# Nanobody mutations against a bacterial PIG-L family deacetylase

Target, a PIG-L family deacetylase or one domain of it: MTFVVVAAHPDDETISAGGRLLCLENPTIIHVTDGAPRNMLDAAEHGLATRDDYARARRAELTAALAIAGIGMERRRAIELVDQEASFHLAELAITLAEILREIRPDVVLTHPYEGGHPDHDATAFAVHAARGLLARAGDPVPALLEFASYHDKDGTMSVFDFLPCDDCEVQTIVLSGKERELKRRMIACFVTQQKTLAQFPIELERFRPAPPYDFTQPPHAGALFYERHDFGMPSAHWRALAREALETLGLSANNNRRFV

Starting binder, a nanobody (VHH): QVQLQESGGGLVQAGGSLRLSCAASERTSSIVAMGWFRQAPGREREFLAQIELDDDRTYYAESVKDRTTISRDNAKNTVYLEMNNLNADDTGIYFCAASSFGLFLTPAVAKYWGQGTQVTVSS

The two are predicted to dock like this:
């Protein structure tokens, strides 16, 4: 059984799946971005002078963390979009992911839900669903799609490791053992530049579900999205316009628009 | 090659219980979980329960968790499913599965399947 994880940023795979699945299944992991935004505020706090220096630091942290899980360089793919910019490359990203998935032929893909936590998380979810649509259209094998829980806005607060409601979506909660938590702590410690962010995520459990179908031209939930309450410069309406354009470019638009990927 | 053999199906009265067993022909280190799915007529295979072979952690589908128990006898390489308070919606073919993947939420993760055993619930 071949297993692939598609993560937006270096650390997302560890946050959501580092305690058991990464070590147990030894997946191929695809990272969409390099984790280094053009905004240098975070990099400067860590004494890093350029975006390229920050990206290099993020890669070194990721390499150390994944080595603890037994995942070597031969099991890694990097698409290397700039952090916070994946939404501007949706069609290209979907095509690139379809090619990588066609090469690997995984049985299962694990990725982000569409939930409005971060524009790059949503872009990754979009691109994986669209890539599966491209594989189906070409008559290629289509992998099963699972989601890992991450975060989103819930009534003005941050909801962590909980999914937006979905009928007929079975959620599996893995309560990590003491050994699994210790392994995850060691992986987390490798992300030296991300410690403040990572402190927000508990290490006692990880949650997964089959990915529901999404309409990426509609918001993932009512009200303001989590990323809209933070200064990413990306209104939900703009993100959805980019997704609509990408669906048209890819030939995946439905006239009734209730069915995507 | 692992072969799975289900037994214990048949006709059951509404309100009754089912007790199924699944014997594995061998144990390999690549199999980390065993579990059960069912398939009602005209429907997709539906996850019911799984048990992790390393520490006996169990997981259940939400719709059946209150009336379902999965267990195993390691000495016999056998996994059991017990489900109580059956109704007509429980009619279907019950499949044993084994996987090298720790999440059974989708049939695509199962590496080995039994032939299935029919359970029919009469009113």
């Amino acid at each position: 059984m071949t297993f692939v994880v598609v993560a937006a940023h270096p650390d997302d795979e560890t946050i959501s799946a580092g305690g058991r699945l990464l070590c147990l299944e030894n997946p191929t992991i695809i990272h969409v971005t390099d984790g280094a935004p053009r905004n240098m505020l975070d990099a400067a706090e860590h004494g890093l002078a350029t975006r390229d220096d920050y990206a290099r630091a993020r890669r070194a942290e990721l390499t150390a963390a994944l080595a603890i899980a037994g995942i070597g360089m031969e099991r890694r793919r990097a698409i290397e979009l700039v952090d916070q910019e994946a939404s501007f490359h949706l069609a290209e990203l979907a095509i690139t992911l379809a090619e990588i998935l066609r090469e690997i032929r995984p049985d299962v893909v694990l990725t982000h839900p569409y939930e409005g936590g971060h524009p790059d998380h949503d872009a990754t979810a979009f691109a994986v669903h669209a890539a599966r649509g491209l594989l189906a259209r070409a008559g290629d094998p289509v992998p099963a799609l699972l989601e890992f829980a991450s975060y989103h806005d819930k009534d003005g607060t941050m909801s962590v490791f909980d999914f937006l409601p979905c009928d007929d979506c079975e959620v599996q909660t893995i309560v990590l053992s003491g050994k699994e938590r210790e392994l995850k702590r060691r992986m987390i410690a490798c992300f030296v530049t991300q410690q403040k962010t990572l402190a927000q995520f508990p290490i006692e459990l990880e949650r997964f579900r089959p990915a529901p179908p999404y309409d990426f031209t509609q918001p993932p939930h009512a009200g303001a999205l989590f990323y809209e309450r933070h200064d990413f410069g990306m209104p939900s309406a703009h993100w959805r316009a980019l997704a609509r354009e990408a669906l048209e470019t890819l030939g995946l638009s439905a006239n009734n628009n209730r069915r995507f990927v | 090659q692992v072969q799975l053999q289900e037994s214990g199906g048949g006709l059951v009265q509404a309100g009754g219980s089912l007790r199924l067993s699944c014997a594995a022909s061998e144990r390999t280190s690549s199999i980390v979980a065993m579990g059960w799915f069912r398939q009602a007529p005209g429907r997709e295979r539906e996850f019911l329960a799984q048990i992790e072979l390393d520490d006996d952690r169990t997981y259940y589908a939400e719709s059946v968790k209150d009336r379902t128990t999965i267990s195993r006898d390691n000495a016999k390489n056998t996994v059991y499913l017990e489900m109580n308070n059956l109704n007509a919606d429980d009619t279907g073919i019950y499949f044993c599965a084994a996987s090298s993947f720790g999440l059974f939420l989708t049939p695509a993760v199962a590496k080995y399947w039994g032939q299935g055993t029919q359970v029919t619930v009469s009113s």

The site combines a hydrophobic strand surface (target F3, V108, L146, I174 and F208) with polar groups, including target R20, E25, Q172 and E180. The binder initially covers the hydrophobic part with CDR3 residues F101, L103 and L105, while CDR2 makes salt bridges from E52 and D54 to target R20 and from R57 to target E180. Numbering is sequential along each chain and follows no antibody scheme.

All structures and outcomes here are computed predictions, with no laboratory measurement behind them. Each variant is compared with the reference, the best design up to that point.

## 1. Positions 101 and 110

F to N at position 101 with A to V at position 110, both in CDR3, is favored by the calculation and becomes the reference. The phenylalanine spans target M1, F3, E25, V108 and L146; the smaller asparagine rests on F3 and L24, and the new valine only grazes M1. Hydrogen bonds appear from binder Q50 to target Q172 and from binder S100 to target E25, which may outweigh the lost packing and the lost bond from binder G102 to E25.

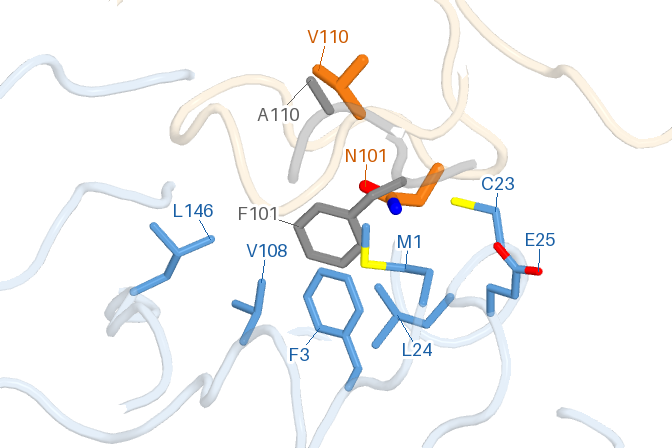
F to N at 101 and A to V at 110 near target M1, F3, L24 and E25, with old side chains gray, new ones orange and target residues blue. Dashes in these pictures mark polar contacts in a single prediction; the text follows the consensus of the predictions, so the two can differ.

## 2. Positions 52 and 109

The calculation disfavors E to D at position 52 (CDR2) with V to M at position 109 (CDR3). The shorter acid keeps the salt bridge to target R20. Methionine trades target F3 for M1, V108 and L146, and binder N101 also leaves F3, so the longer side chain may disturb the loop's seating.

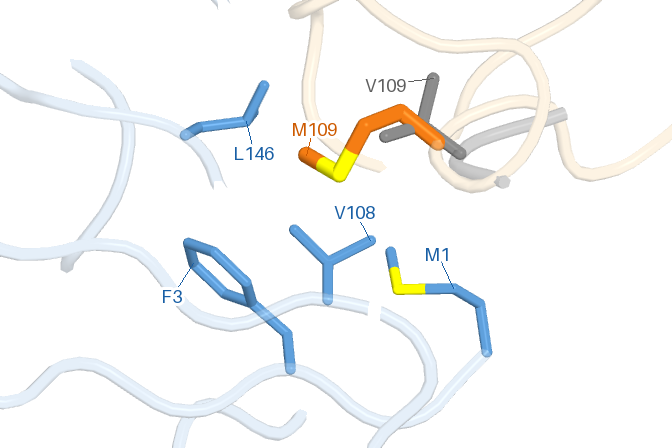
V to M at 109, with target M1, F3, V108 and L146.

## 3. Positions 105 and 106

L to F at position 105 and T to I at position 106, both in CDR3, leave the calculation about indifferent, so the reference stays. Phenylalanine adds target L146 to the leucine's contacts with Q172, F208, R209 and P210, while isoleucine lies on L146 as threonine does. Losses elsewhere, including binder V109 against target F3, may cancel the gain.

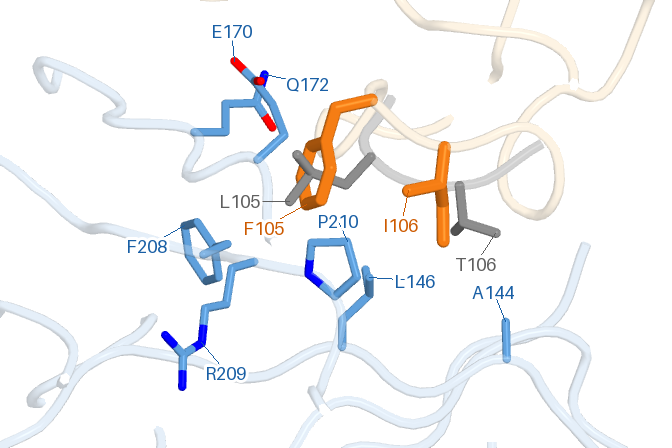
L to F at 105 and T to I at 106, with target L146, Q172, F208 and P210.

## 4. Positions 102 and 103

G to E at position 102 with L to Y at position 103, both in CDR3, is strongly disfavored, and no reliable complex is predicted. In the reference, the glycine sits close to target R20, Q172 and I174, and the leucine rests against R20, L146 and F208. Both replacements add bulk and polarity where there may be little room.

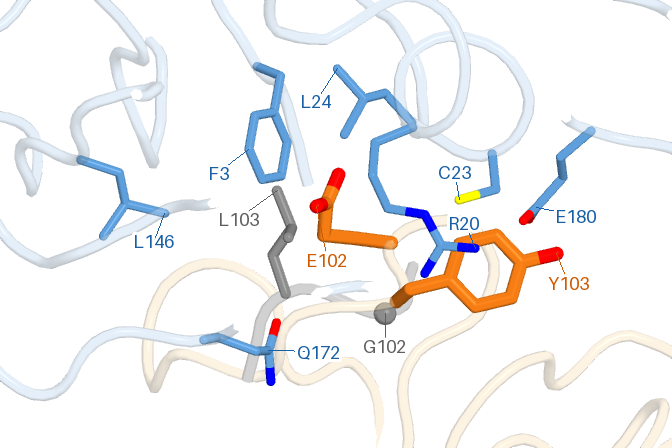
G to E at 102 and L to Y at 103, laid onto the reference pose beside target R20, L24, L146 and Q172.

## 5. Positions 106 and 109

The calculation favors T to I at position 106 with V to A at position 109, making this the reference. Isoleucine extends the threonine's contact with target L146 to V108 and P210, a nonpolar patch suited to a side chain without a hydroxyl. Alanine withdraws from target F3 to a light touch, and the binder's G102 backbone bonds to target Q172. Isoleucine brings no net gain in variant 3, so it may need the smaller neighbor.

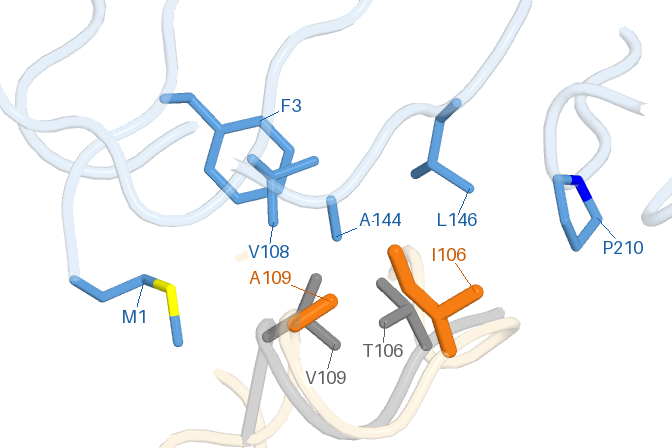
T to I at 106 and V to A at 109, with target F3, V108, L146 and P210.

## 6. Positions 55 and 101

D to F at position 55 (CDR2) together with N to A at position 101 is disfavored. Phenylalanine settles against target S177, which the aspartate only brushes. Alanine keeps target F3 and adds packing and a backbone hydrogen bond with E25. These added contacts do not explain the result.

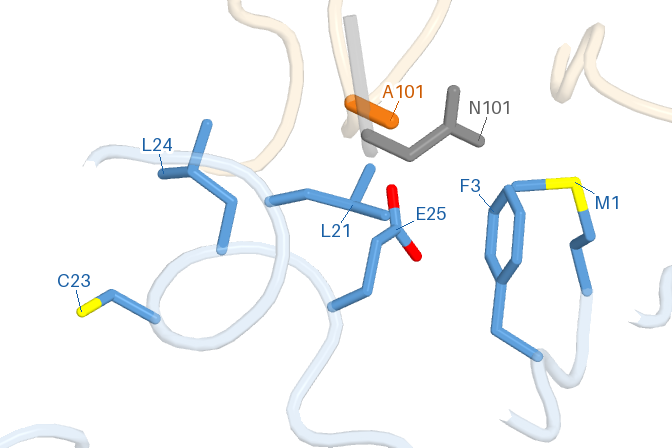
N to A at 101, with target F3, L24 and E25.

## 7. Positions 103 and 110

With L to F at position 103 and V to K at position 110, the variant is disfavored by the calculation. The ring keeps target F208 but exchanges R20 and L146 for L21, Q172 and I174, while lysine leans on target M1. The binder shifts, gaining some hydrogen bonds but losing its Q50 bond to target Q172 and its R57 salt bridge to target E180. The larger ring may force that movement.

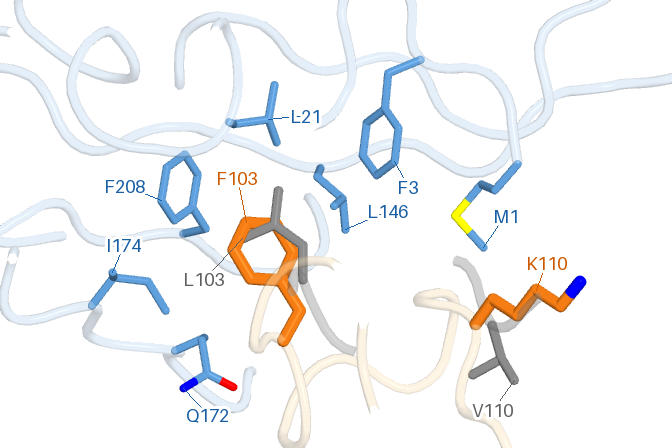
L to F at 103 and V to K at 110, with target M1, L21, I174 and F208.

## 8. Positions 59 and 109

Y to E at position 59 (CDR2) plus A to I at position 109 is disfavored. Tyrosine lies along target T173 and I174, whereas glutamate hardly reaches that strand. Isoleucine meets target M1 and F3, but binder L103 and I106 both lose packing. As in variant 2, extra bulk at 109 may unsettle its neighbors.

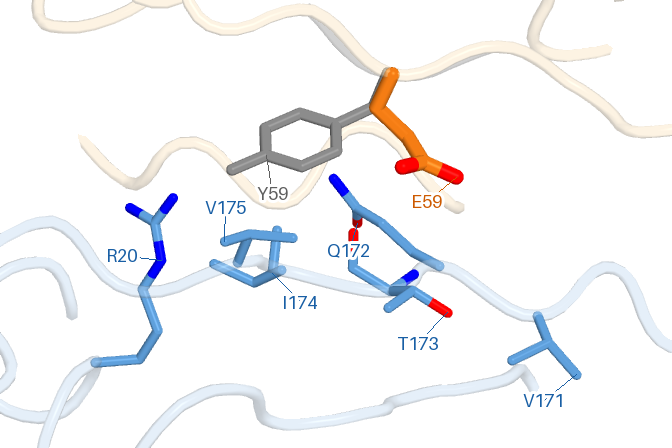
Y to E at 59, with target Q172, T173 and I174.

## 9. Positions 57 and 101

The calculation strongly disfavors R to Q at position 57 (CDR2) with N to D at position 101. Arginine, though close to the like charge of target R20, forms a salt bridge with target E180 and a hydrogen bond to the V175 backbone; glutamine makes neither. Aspartate keeps target F3 but puts a negative charge beside E25. Both changes plausibly worsen the electrostatics.

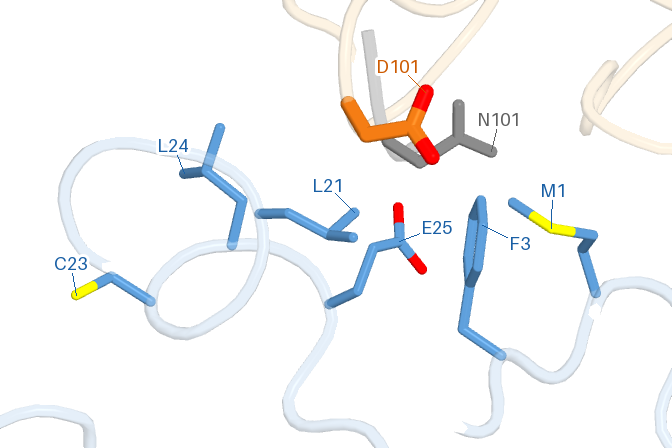
N to D at 101, with target F3, L21 and E25.

## 10. Positions 55 and 103

D to S at position 55 combined with L to Y at position 103 is heavily disfavored, leaving no dependable pose. The aspartate has only a glancing contact with target S177, whereas the leucine sits against R20, L146 and F208. Tyrosine is shared with variant 4 and is the likelier cause, perhaps because its ring and hydroxyl fit this largely nonpolar spot poorly.

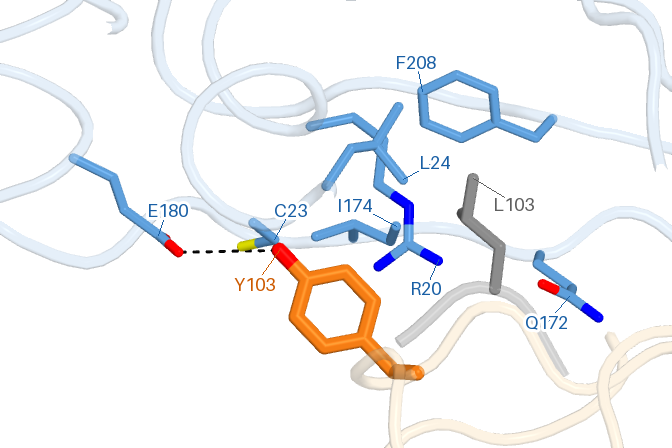
L to Y at 103, with target R20, L24, I174 and F208.

## 11. Positions 101 and 106

N to F at position 101 and I to T at position 106 restore two starting residues, and the calculation disfavors the pair. Phenylalanine reaches only target F3, as asparagine does. Threonine keeps target L146 and picks up A144 but gives up V108 and P210, so poorer coverage of that nonpolar patch may contribute.

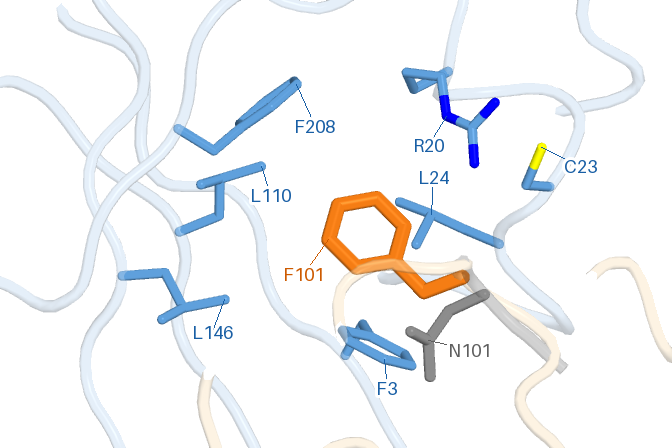
N to F at 101, with target F3, C23 and L24.

## 12. Positions 57 and 100

R to I at position 57 with S to N at position 100 (CDR3) is disfavored by a wide margin. Asparagine preserves the serine's hydrogen bond to target E25. Isoleucine can replace neither the salt bridge to target E180 nor the bond to the V175 backbone, and binder L105 slips off target F208 and R209. As in variant 9, losing the arginine is a likely cost.

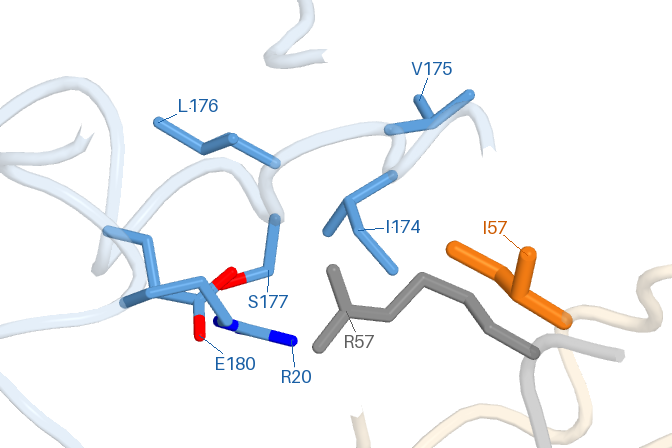
R to I at 57, with target R20, V175 and E180.

## 13. Positions 32 and 105

V to I at position 32 (CDR1) with L to F at position 105 is favored by the calculation and becomes the reference. Isoleucine reaches target C23, where valine has no steady contact. Phenylalanine covers the same target L146, Q172, F208, R209 and P210 as leucine, without E170. The binder's G102 backbone swaps its bond to target Q172 for bonds to R20 and the C23 backbone, and binder L103 moves from target R20 to L24. Much the same loop contacts appear with F105 in variant 3 without net benefit, so the gain may depend on I32 or A109.

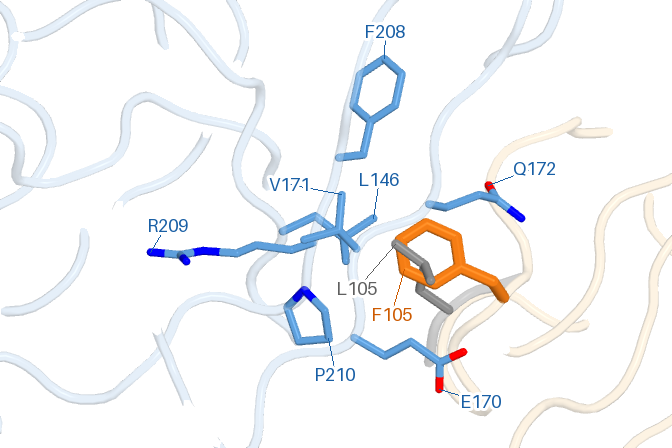
L to F at 105, with target L146, Q172, F208, R209 and P210.

## 14. Positions 55 and 57

The calculation disfavors D to E at position 55 with R to K at position 57, although both conserve charge. Either acid only skims target S177. Lysine keeps the hydrogen bond to the target's V175 backbone but loses S177 and the E180 salt bridge, suggesting that arginine's longer, forked side chain is needed to engage both partners.

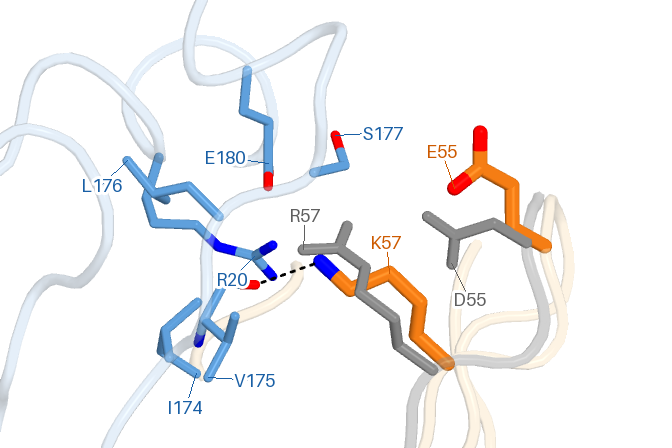
D to E at 55 and R to K at 57, with target V175, S177 and E180.

## 15. Positions 57 and 103

R to K at position 57 paired with L to T at position 103 is strongly disfavored, and the predicted placement becomes unreliable. Lysine still permits a pose in variant 14, which points to threonine as an added cost. It is probably too short and polar to replace leucine against target L24 and F208.

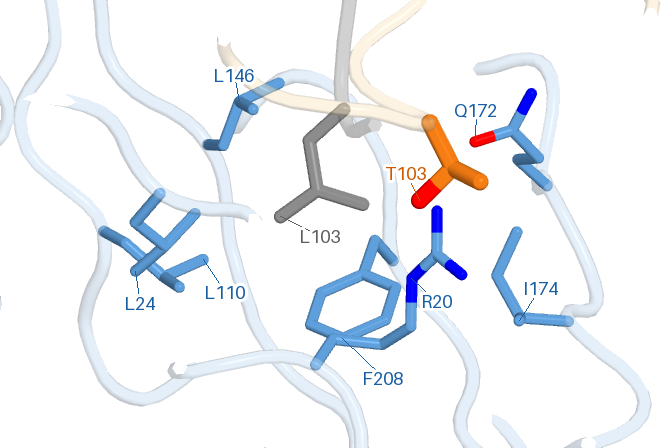
L to T at 103, laid onto the reference pose beside target L24, L146 and F208.

## 16. Positions 101 and 105

For N to R at position 101 with F to S at position 105, the calculation is sharply unfavorable and finds no trustworthy pose. Serine removes the ring that covers target L146, Q172, F208, R209 and P210, while arginine brings a long, charged side chain to the spot beside target F3. Either could be responsible.

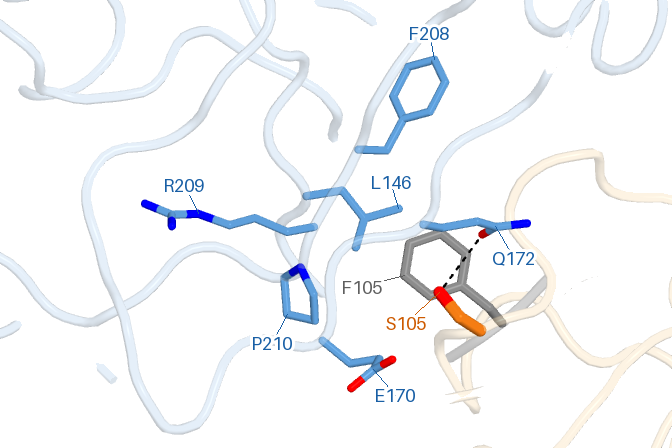
F to S at 105, with target L146, Q172, F208, R209 and P210.

## 17. Positions 59 and 106

Y to W at position 59 with I to L at position 106 is strongly disfavored. Tryptophan keeps target I174 and adds Q172 and a hydrogen bond to the T173 backbone, while leucine keeps target L146 and trades V108 for P210. Binder Q50 loses its bond to target Q172, possibly crowded by the larger ring, but the contacts hardly account for so large a drop.

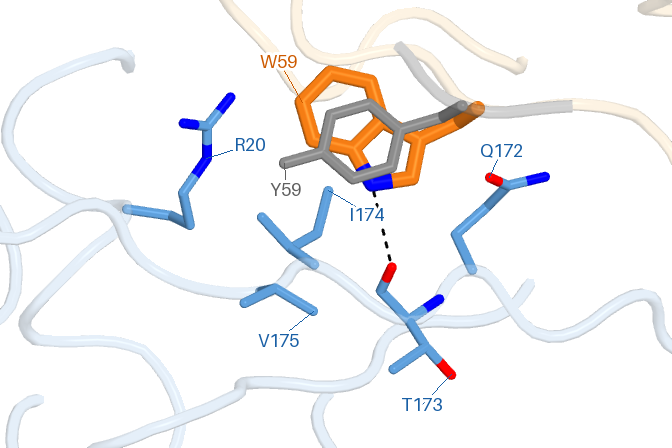
Y to W at 59, with target Q172, T173 and I174.

## The resulting design

Variant 13 is the best overall, strongly favored over the start and with a confidently predicted interface. It carries I32, N101, F105, I106, A109 and V110.

Its sequence: QVQLQESGGGLVQAGGSLRLSCAASERTSSIIAMGWFRQAPGREREFLAQIELDDDRTYYAESVKDRTTISRDNAKNTVYLEMNNLNADDTGIYFCAASSNGLFFIPAAVKYWGQGTQVTVSS

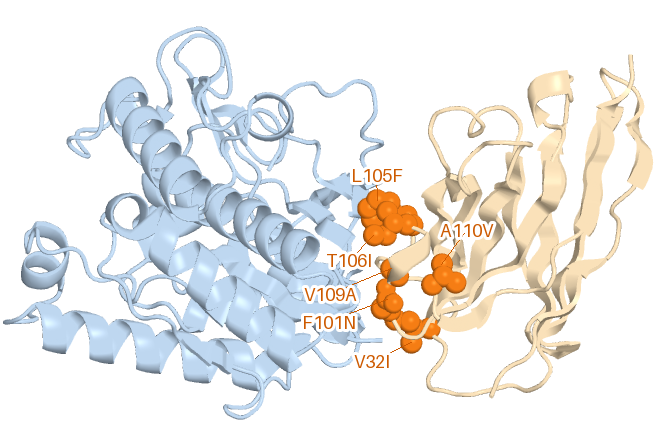
The whole final complex, with the target pale blue, the binder pale orange and side chains that differ from the start as orange spheres.

## What this target wants

Every variant changes two residues, so preferences at single positions are inferences. The predictions favor a fitted hydrophobic CDR3: leucine at 103 against target L24 and F208, phenylalanine or leucine at 105 over L146 and F208 to P210, and isoleucine at 106 on V108 and L146. Around these, they favor glycine at 102, whose backbone bonds to target R20 and C23, asparagine at 101 beside F3, a small residue at 109, and isoleucine at 32 reaching C23.

The favored polar rim has binder R57 engaging target E180 and the V175 backbone, with binder Y59 lying on target I174 nearby. Binder E52 pairs with target R20, binder Q50 with target Q172, the binder's E62 backbone with target E170, and binder S100 and K111 with target E25.

The predictions argue against replacing R57, even with lysine, and against aromatic or small polar residues at 103, serine at 105, charge at 101, bulk at 109, and glutamate or tryptophan at 59. Extra contacts alone do not make a variant favored, particularly when the existing polar links are lost.